Engineer: The target is the KH-like domain of the GTPase Der from Halorhodospira halophila: RDLATPELNDALQEALANHQPPLSRGRRIKLRYAHQGGHNPPVIVIHGNQVQRLPRAYMRYLENFFRDTFDLYGTPVRIECRASD

The starting nanobody is: QVQLVESGGGLVQPGGSLRLSCVASGFTSFMFNKGYMGWFRQAPGKEREGLSRISGGSGPDTSYSDSVKGRFTISRDNAKNTVYLQMNSLKPEDTAVYYCARWHKGGGLGSTPSYWGQGTQVTVSS

Predicted structure:
């Protein structure tokens, strides 16, 4: 399934506004932008700072948020976080 | 970045009507349609008061505070990323700054919105 980049970034921004990421080492983990990284199954790639430090609970929150937003019930949704250069 | 911008405020006589608009920018109509939109107001020296909320999707659910029920009507146009508040039978006690607001799913009038507009003044006076 095709997930449009503008819609993915809308969803990311809404997810952050609803529940922001935690601090790590006194600094906010930042999620900057998203795009689709895979098609079958859908993979959502999120780029940001300190993203390797996101707690497992926050990763599940994001998975659920994207699943609900894009009506992907019954489909594995994979989120891959990549640190910015 | 998401912005909510209200318009349509002004001076009106008691018993009159106004229609407020709130245009949401910074997200697609897809995301606009997923969220709840609503209206609050704040009179000088008072706490901000929730007035009305409308769910996303077609055939949306609406709710109203007792203070405005029957006089105000919320609606939305998802193609224009816009929510409206039709205010009829206005009274001097409706004088306030009116704010557009947005929640992610499940928020009520008593919960904190994720986004706020900058507000538009409504003055009901002779």
């Amino acid at each position: 399934r095709d997930l449009a980049t503008p819609e993915l970034n809308d969803a990311l921004q809404e997810a952050l506004a609803n529940h922001q990421p935690p601090l790590s080492r006194g600094r906010r983990i930042k999620l900057r932008y998203a795009h689709q990284g895979g098609h079958n199954p859908p993979v959502i790639v999120i780029h940001g700072n300190q993203v390797q430090r996101l707690p497992r609970a926050y990763m599940r929150y994001l998975e659920n948020f994207f699943r609900d937003t894009f009506d992907l019930y019954g489909t594995p949704v994979r989120i891959e976080c990549r640190a910015s250069d | 970045q998401v912005q909510l911008v209200e318009s349509g405020g002004g001076l009106v006589q008691p018993g009159g009507s106004l229609r407020l608009s709130c245009v949401a920018s910074g997200f697609t109509s897809f995301m606009f349609n997923k969220g709840y939109m609503g209206w609050f107001r704040q009179a000088p020296g008072k706490e901000r008061e929730g007035l009305s909320r409308i769910s996303g999707g077609s055939g949306p659910d609406t709710s109203y505070s007792d203070s405005v029920k029957g006089r105000f009507t919320i609606s939305r146009d998802n193609a224009k990323n816009t929510v409206y508040l039709q205010m009829n039978s206005l009274k001097p006690e409706d004088t306030a700054v009116y704010y557009c607001a947005r929640w992610h799913k499940g928020g009520g009038l008593g919960s904190t919105p994720s986004y706020w507009g900058q507000g538009t003044q409504v003055t009901v006076s002779s």

Analyst: All structures and binding effects here are model predictions, so experiments might show something different.

Engineer: Numbering sequentially along each chain, what does Phe30→Arg in the nanobody's CDR1 do?

Analyst: It underperforms in silico. The mutation trades an aromatic ring for a flexible, positively charged side chain. Neither the starting design nor this variant can be placed reliably on the target, so contacts can't explain the result. The starting design remains the baseline.

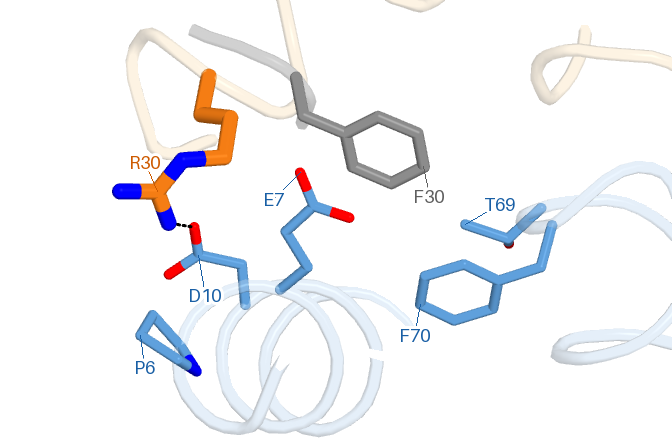
Phe30→Arg, with the old side chain in gray, the new one in orange, and target residues Pro6, Glu7, Asp10, Thr69 and Phe70 in blue. Each close-up shows one of several predicted models, with close polar atoms joined by dashes; a bond that most other predictions lack is treated as absent in the text.

Engineer: What about Thr28→Ser in the same loop?

Analyst: Predicted affinity is about the same. Serine keeps the hydroxyl and drops a methyl group, and it hydrogen-bonds to target Asp10 through both backbone and side chain. The baseline offers no dependable pose for comparison, and the mutation isn't kept.

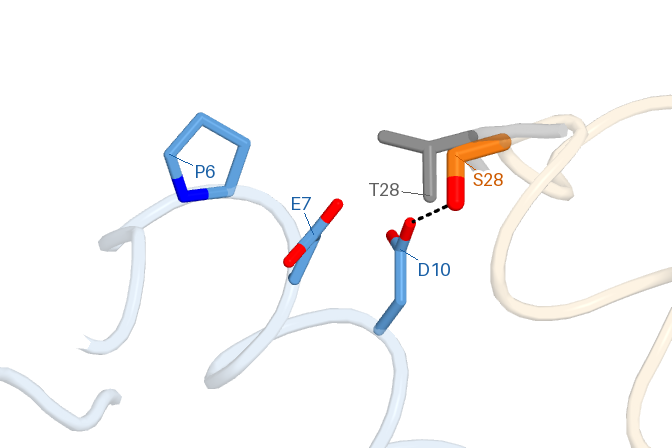
Thr28→Ser with target residues Pro6, Glu7 and Asp10.

Engineer: And Arg102→Glu in CDR3?

Analyst: Computed binding goes down. This reverses a charge, which might be unwelcome near the target's acidic residues, but the placement is uncertain both before and after. Arg102 stays.

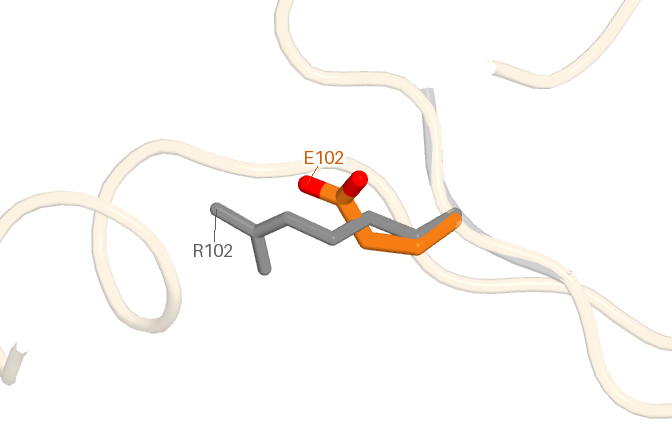
Arg102→Glu, with the old binder laid onto the new pose and no target residue near enough to draw.

Engineer: How does Lys34→Asp in CDR1 fare?

Analyst: It is predicted to impair binding. Again a long, positive side chain gives way to an acid. That hints at a cost for making these loops more negative, though there are no trustworthy contacts to confirm it.

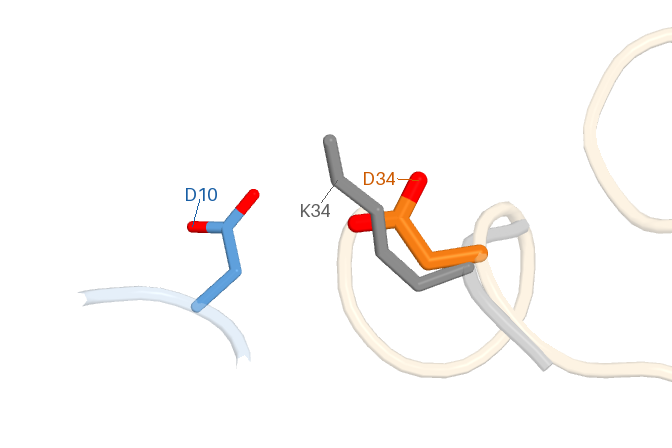
Lys34→Asp with target Asp10, the old binder laid onto the new pose.

Engineer: What happens with Phe27→Lys, also in CDR1?

Analyst: Predicted affinity is lower. The binding mode is still unresolved, so the cause is unclear. As at nanobody position 30, swapping a hydrophobic ring for a positive charge doesn't help, which suggests that net charge alone is a poor guide.

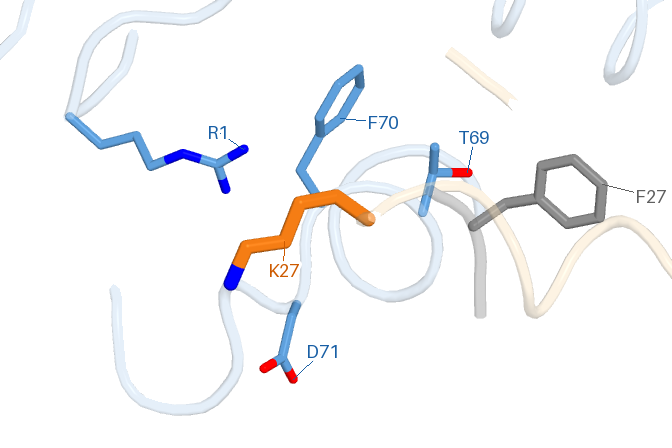
Phe27→Lys with target Arg1, Thr69, Phe70 and Asp71, the old binder laid onto the new pose.

Engineer: And next door, Gly26→Leu?

Analyst: Computed binding is essentially unchanged. Leucine adds bulk and restricts the backbone, but the nanobody still finds no definite position on the target. The baseline is still the starting design.

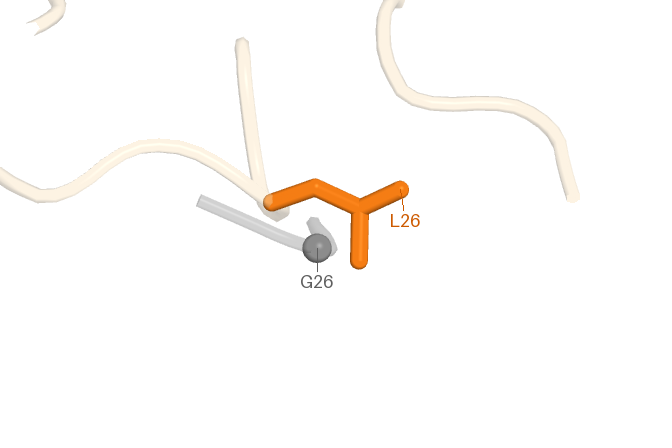
Gly26→Leu, with no target residue close enough to show.

Engineer: What does Thr28→Asp do?

Analyst: This variant underperforms in silico. It puts a negative charge where CDR1 has a small, neutral side chain. That fits the other mutations to acids, but without a credible pose I can't point to a particular repulsion.

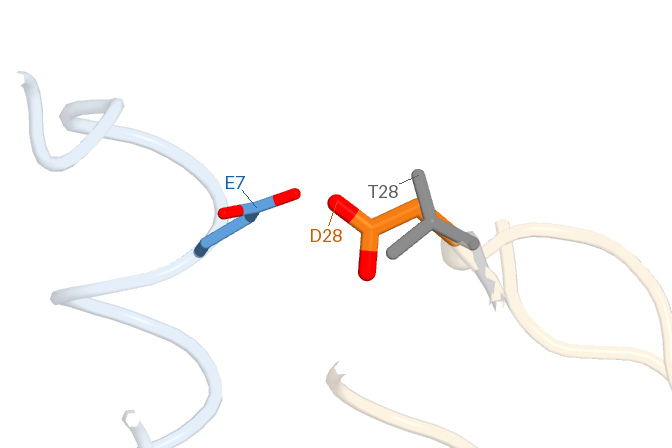
Thr28→Asp with target Glu7, the old binder laid onto the new pose.

Engineer: How about Phe30→Trp?

Analyst: Computed binding goes up sharply, and this becomes the baseline. The nanobody now has a well-defined pose, with Trp30 resting against target Glu7, Thr69 and Phe70. These lie in helical stretches far apart in sequence, and the larger indole plausibly spans them better than a phenyl ring does. Arginine, though long, lacks that broad aromatic face.

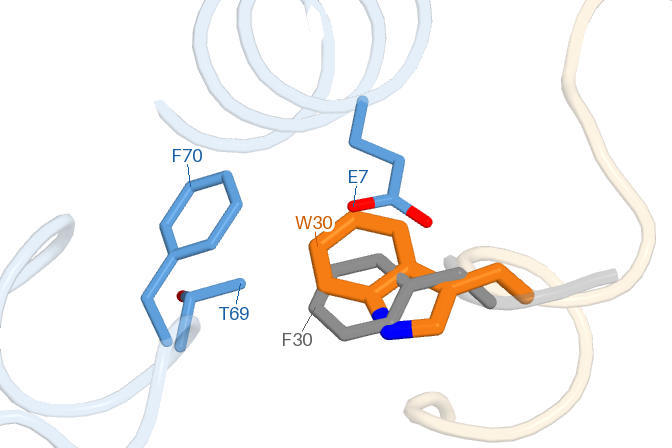
Phe30→Trp with target residues Glu7, Thr69 and Phe70.

Engineer: With Trp30 in place, what does Thr28→Ser do?

Analyst: Here it is predicted to impair binding. Thr28 sits against target Asp10 and hydrogen-bonds to it through backbone and side chain, whereas serine keeps only the side-chain bond. Nanobody Phe27 also loses its packing against Asp10, and nanobody Lys105 switches its salt bridge from target Asp68 to Asp71. Threonine's methyl may help hold the loop in shape, which would matter only once the loop is seated. Thr28 stays.

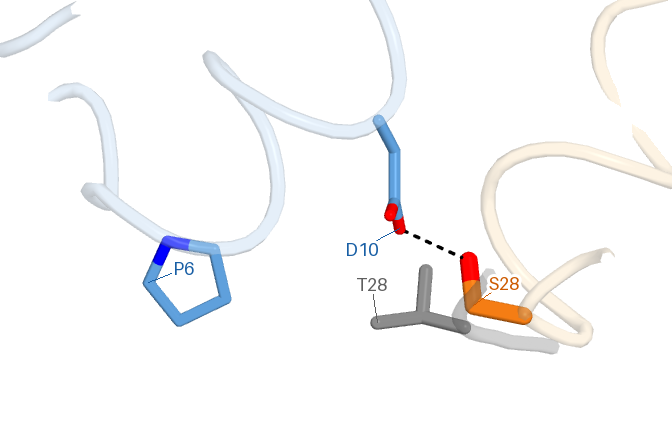
Thr28→Ser with target residues Pro6 and Asp10.

Engineer: What about Lys105→Tyr in CDR3?

Analyst: Predicted affinity is far lower. In the baseline, Lys105 forms a salt bridge with target Asp68. Tyrosine has no positive charge to offer, and the variant no longer docks convincingly, so that pairing probably helps anchor CDR3.

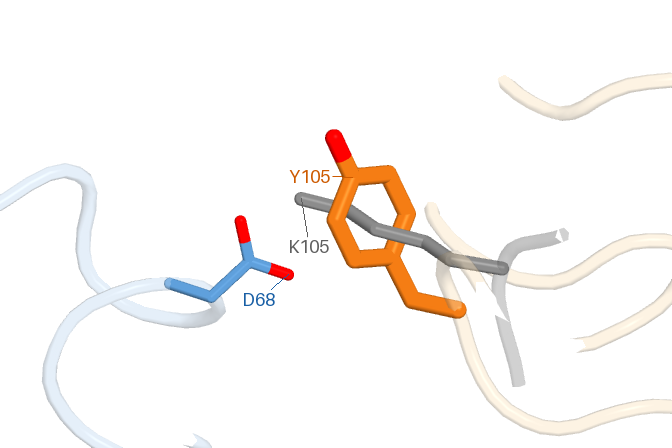
Lys105→Tyr with target Asp68, the variant laid onto the earlier design's pose.

Engineer: And Arg102→Tyr?

Analyst: It underperforms badly in silico. Arg102 makes a salt bridge with Glu14, on the same target helix as Asp10. Tyrosine is large and can donate a hydrogen bond, yet the pose becomes unreliable, which suggests that those features can't replace the charge.

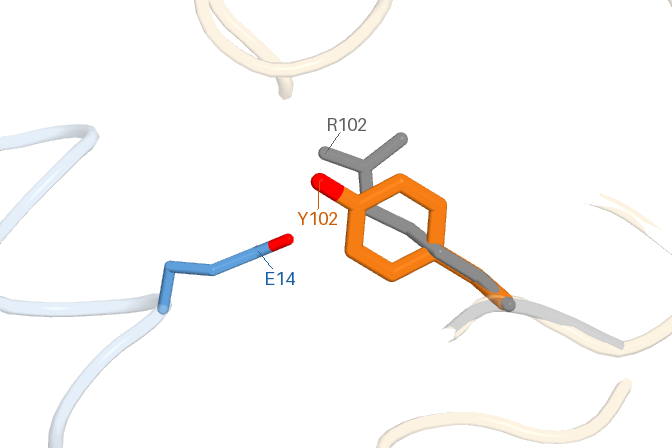
Arg102→Tyr with target Glu14, the variant laid onto the earlier design's pose.

Engineer: What comes of Arg102→Gly?

Analyst: Computed binding goes down steeply. Glycine removes the side chain that reaches target Glu14, and no clear binding mode remains. A looser backbone may contribute, but the missing salt bridge is what this variant shares with the tyrosine one.

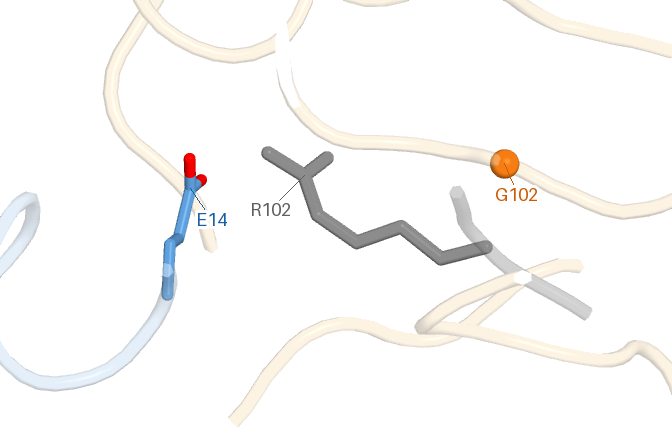
Arg102→Gly with target residue Glu14.

Engineer: How does Gly26→Leu fare on the Trp30 baseline?

Analyst: It is predicted to impair binding severely. The backbone of Gly26 hydrogen-bonds to target Gln13, and with leucine the placement turns uncertain. The bound loop may need a backbone shape that glycine adopts easily. That would also explain why the mutation is neutral in the starting design, which has no settled pose to lose.

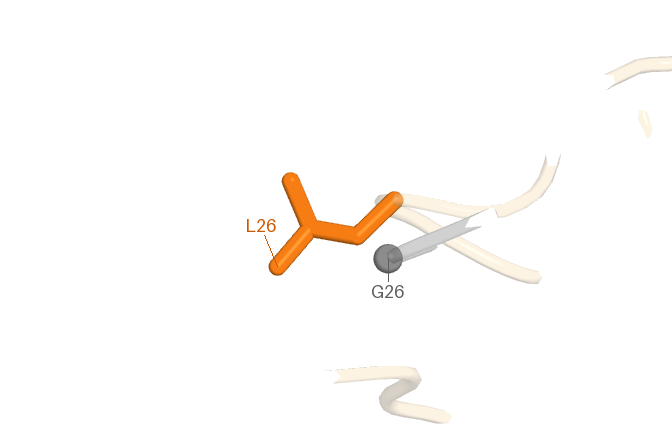
Gly26→Leu, with no target residue within drawing distance.

Engineer: What does Phe27→Asn do?

Analyst: Predicted affinity is much lower. The ring of Phe27 lies against target Asp10, while the variant with small, polar asparagine can't be positioned with confidence. The hydrophobic bulk may support that contact, the shape of CDR1, or both.

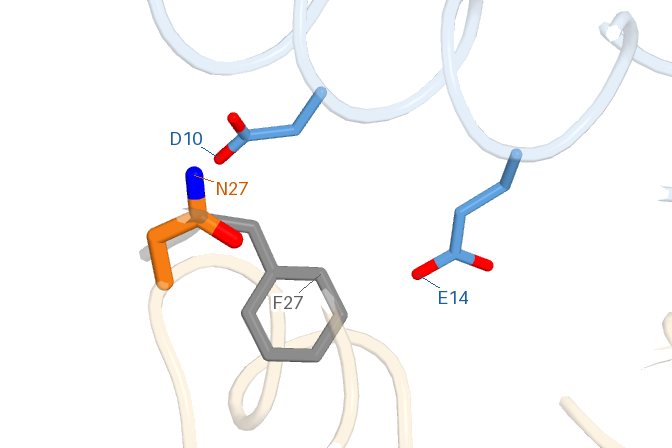
Phe27→Asn with target residues Asp10 and Glu14.

Engineer: And Phe27→His?

Analyst: That underperforms in silico. Histidine keeps a ring against target Asp10 and adds a hydrogen bond to target Glu14, while nanobody Lys34 loses its salt bridge with target Asp71. The ring seems enough to preserve the pose, but its polarity may suit this position poorly. A new hydrogen bond doesn't guarantee a net gain.

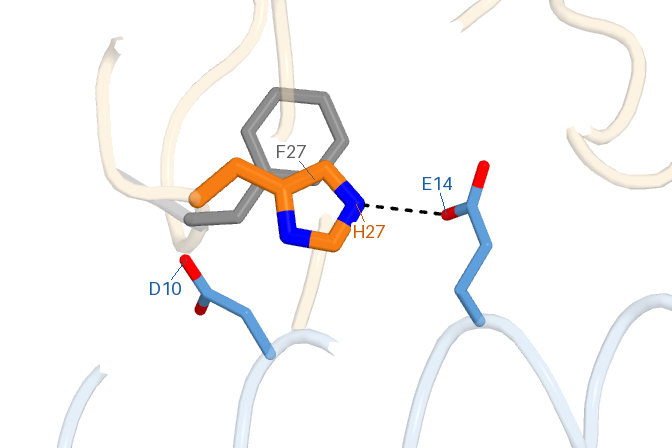
Phe27→His with target residues Asp10 and Glu14.

Engineer: Back in CDR3, what about Arg102→Ser?

Analyst: Computed binding goes down a long way. Short, neutral serine can't reproduce the salt bridge to target Glu14, and the complex becomes ill-defined. Tyrosine, glycine and serine differ widely in size and all cost heavily, so arginine's charge and reach are probably what count.

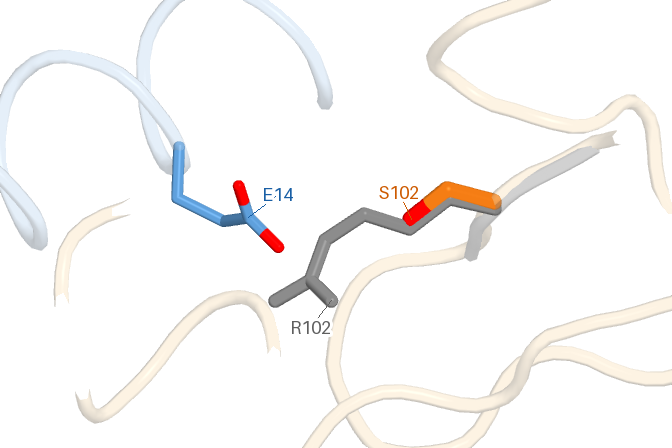
Arg102→Ser with target Glu14, the variant laid onto the earlier design's pose.

Engineer: What happens with Tyr115→His, at the end of CDR3?

Analyst: It is predicted to impair binding. Both rings contact target Ala17, though the smaller, more polar histidine may cover its methyl group less well. Nanobody Lys105 also trades target Asp68 for Asp71 as its salt-bridge partner. The contacts don't settle the cause, and the baseline still carries only Phe30→Trp.

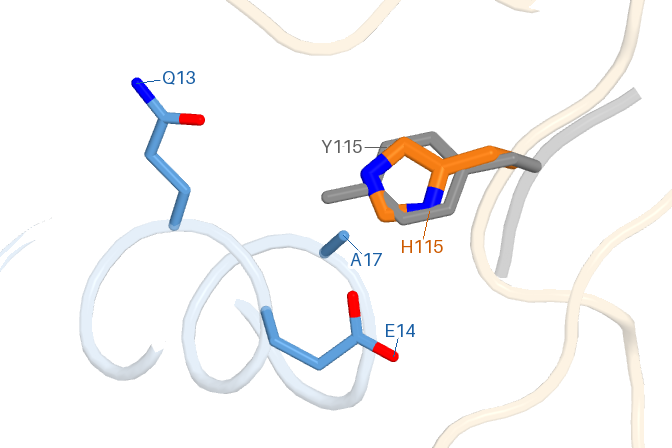
Tyr115→His with target residues Gln13, Glu14 and Ala17.

Engineer: How does Phe27→Met fare?

Analyst: It outperforms the baseline in silico and is carried forward. Where phenylalanine packs against target Asp10, methionine only grazes Asp10 and Glu14. Elsewhere, nanobody His104 gains a hydrogen bond to target Glu14, and nanobody Lys34 loses its salt bridge with target Asp71.

Methionine's own contacts hardly explain the gain. Since lysine, asparagine and histidine all do worse than phenylalanine, my inference is that this position prefers a nonpolar side chain, and that a flexible one lets the neighboring residues settle better.

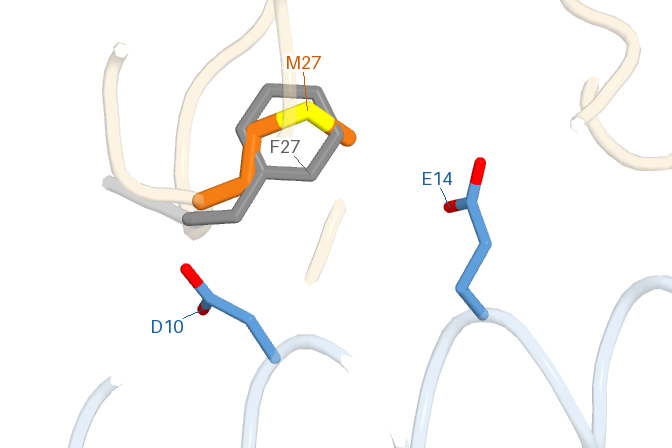
Phe27→Met with target residues Asp10 and Glu14.

Engineer: And Met31→Tyr in CDR1, on that baseline?

Analyst: Predicted affinity is far higher, and the mutation is kept. Met31 lies against target Asp10, Ala11 and Glu14. Tyrosine retains those contacts, extends to target Thr69 and hydrogen-bonds to Glu14. A rigid ring tipped with a hydroxyl seems well suited to a surface where a small alanine sits among acids.

The surroundings adjust too. Nanobody Thr28 now touches target Pro6, and nanobody His104 bonds to Glu14 through its backbone instead of its side chain. Nanobody Lys34 gives up its packing on target Thr69 and its hydrogen bond to that residue's backbone, and regains the salt bridge with target Asp71. These shifts may contribute alongside the tyrosine's own contacts.

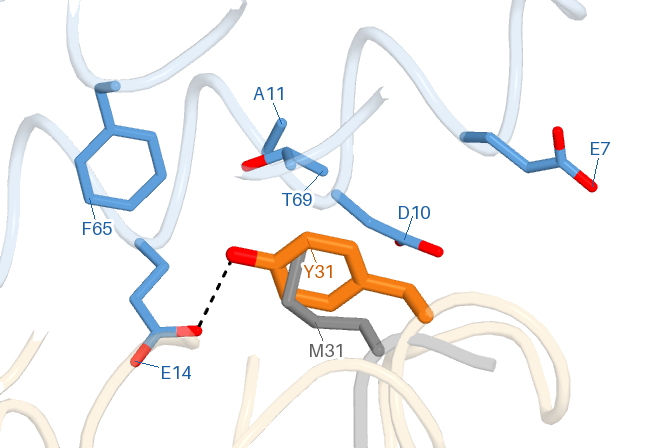
Met31→Tyr with target residues Glu7, Asp10, Ala11, Glu14, Phe65 and Thr69.

Engineer: Which design comes out best overall?

Analyst: The one combining Phe27→Met, Phe30→Trp and Met31→Tyr, all in CDR1. It far outperforms the starting design in silico, and its interface is predicted with confidence. Its sequence is: QVQLVESGGGLVQPGGSLRLSCVASGMTSWYFNKGYMGWFRQAPGKEREGLSRISGGSGPDTSYSDSVKGRFTISRDNAKNTVYLQMNSLKPEDTAVYYCARWHKGGGLGSTPSYWGQGTQVTVSS

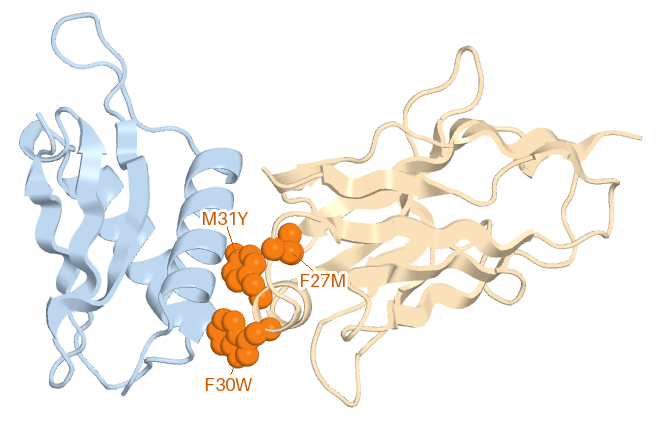
The whole final complex, with the target in pale blue, the binder in pale orange, and side chains that differ from the start as orange spheres.

Engineer: So what does this target want from a binder?

Analyst: The predictions favor aromatic side chains across its helical surface, with positive charges to meet its acids. In CDR1, Trp30 covers target Glu7, Thr69 and Phe70, while Tyr31 covers target Asp10, Ala11, Glu14 and Thr69. The loop does best with glycine at 26, flexible, nonpolar methionine at 27, and threonine at 28 to hold target Asp10.

Target Glu14 is the hub of the modelled interface. It takes a salt bridge from nanobody Arg102 and hydrogen bonds from nanobody Tyr31, His104 and Ser114, though no variant tests the latter two. Nanobody Tyr115 bonds to its backbone and rests on target Ala17. Nanobody Lys34 and Lys105 both pair with target Asp71, and Lys105 also bonds to the backbone of target Asp68.

The predictions argue against removing the binder's positive charge at 102 or 105, placing acids at 28 or 34, making 27 polar, or putting arginine at 30. Once the pose is established, they also disfavor leucine at 26 and smaller replacements for Thr28 or Tyr115.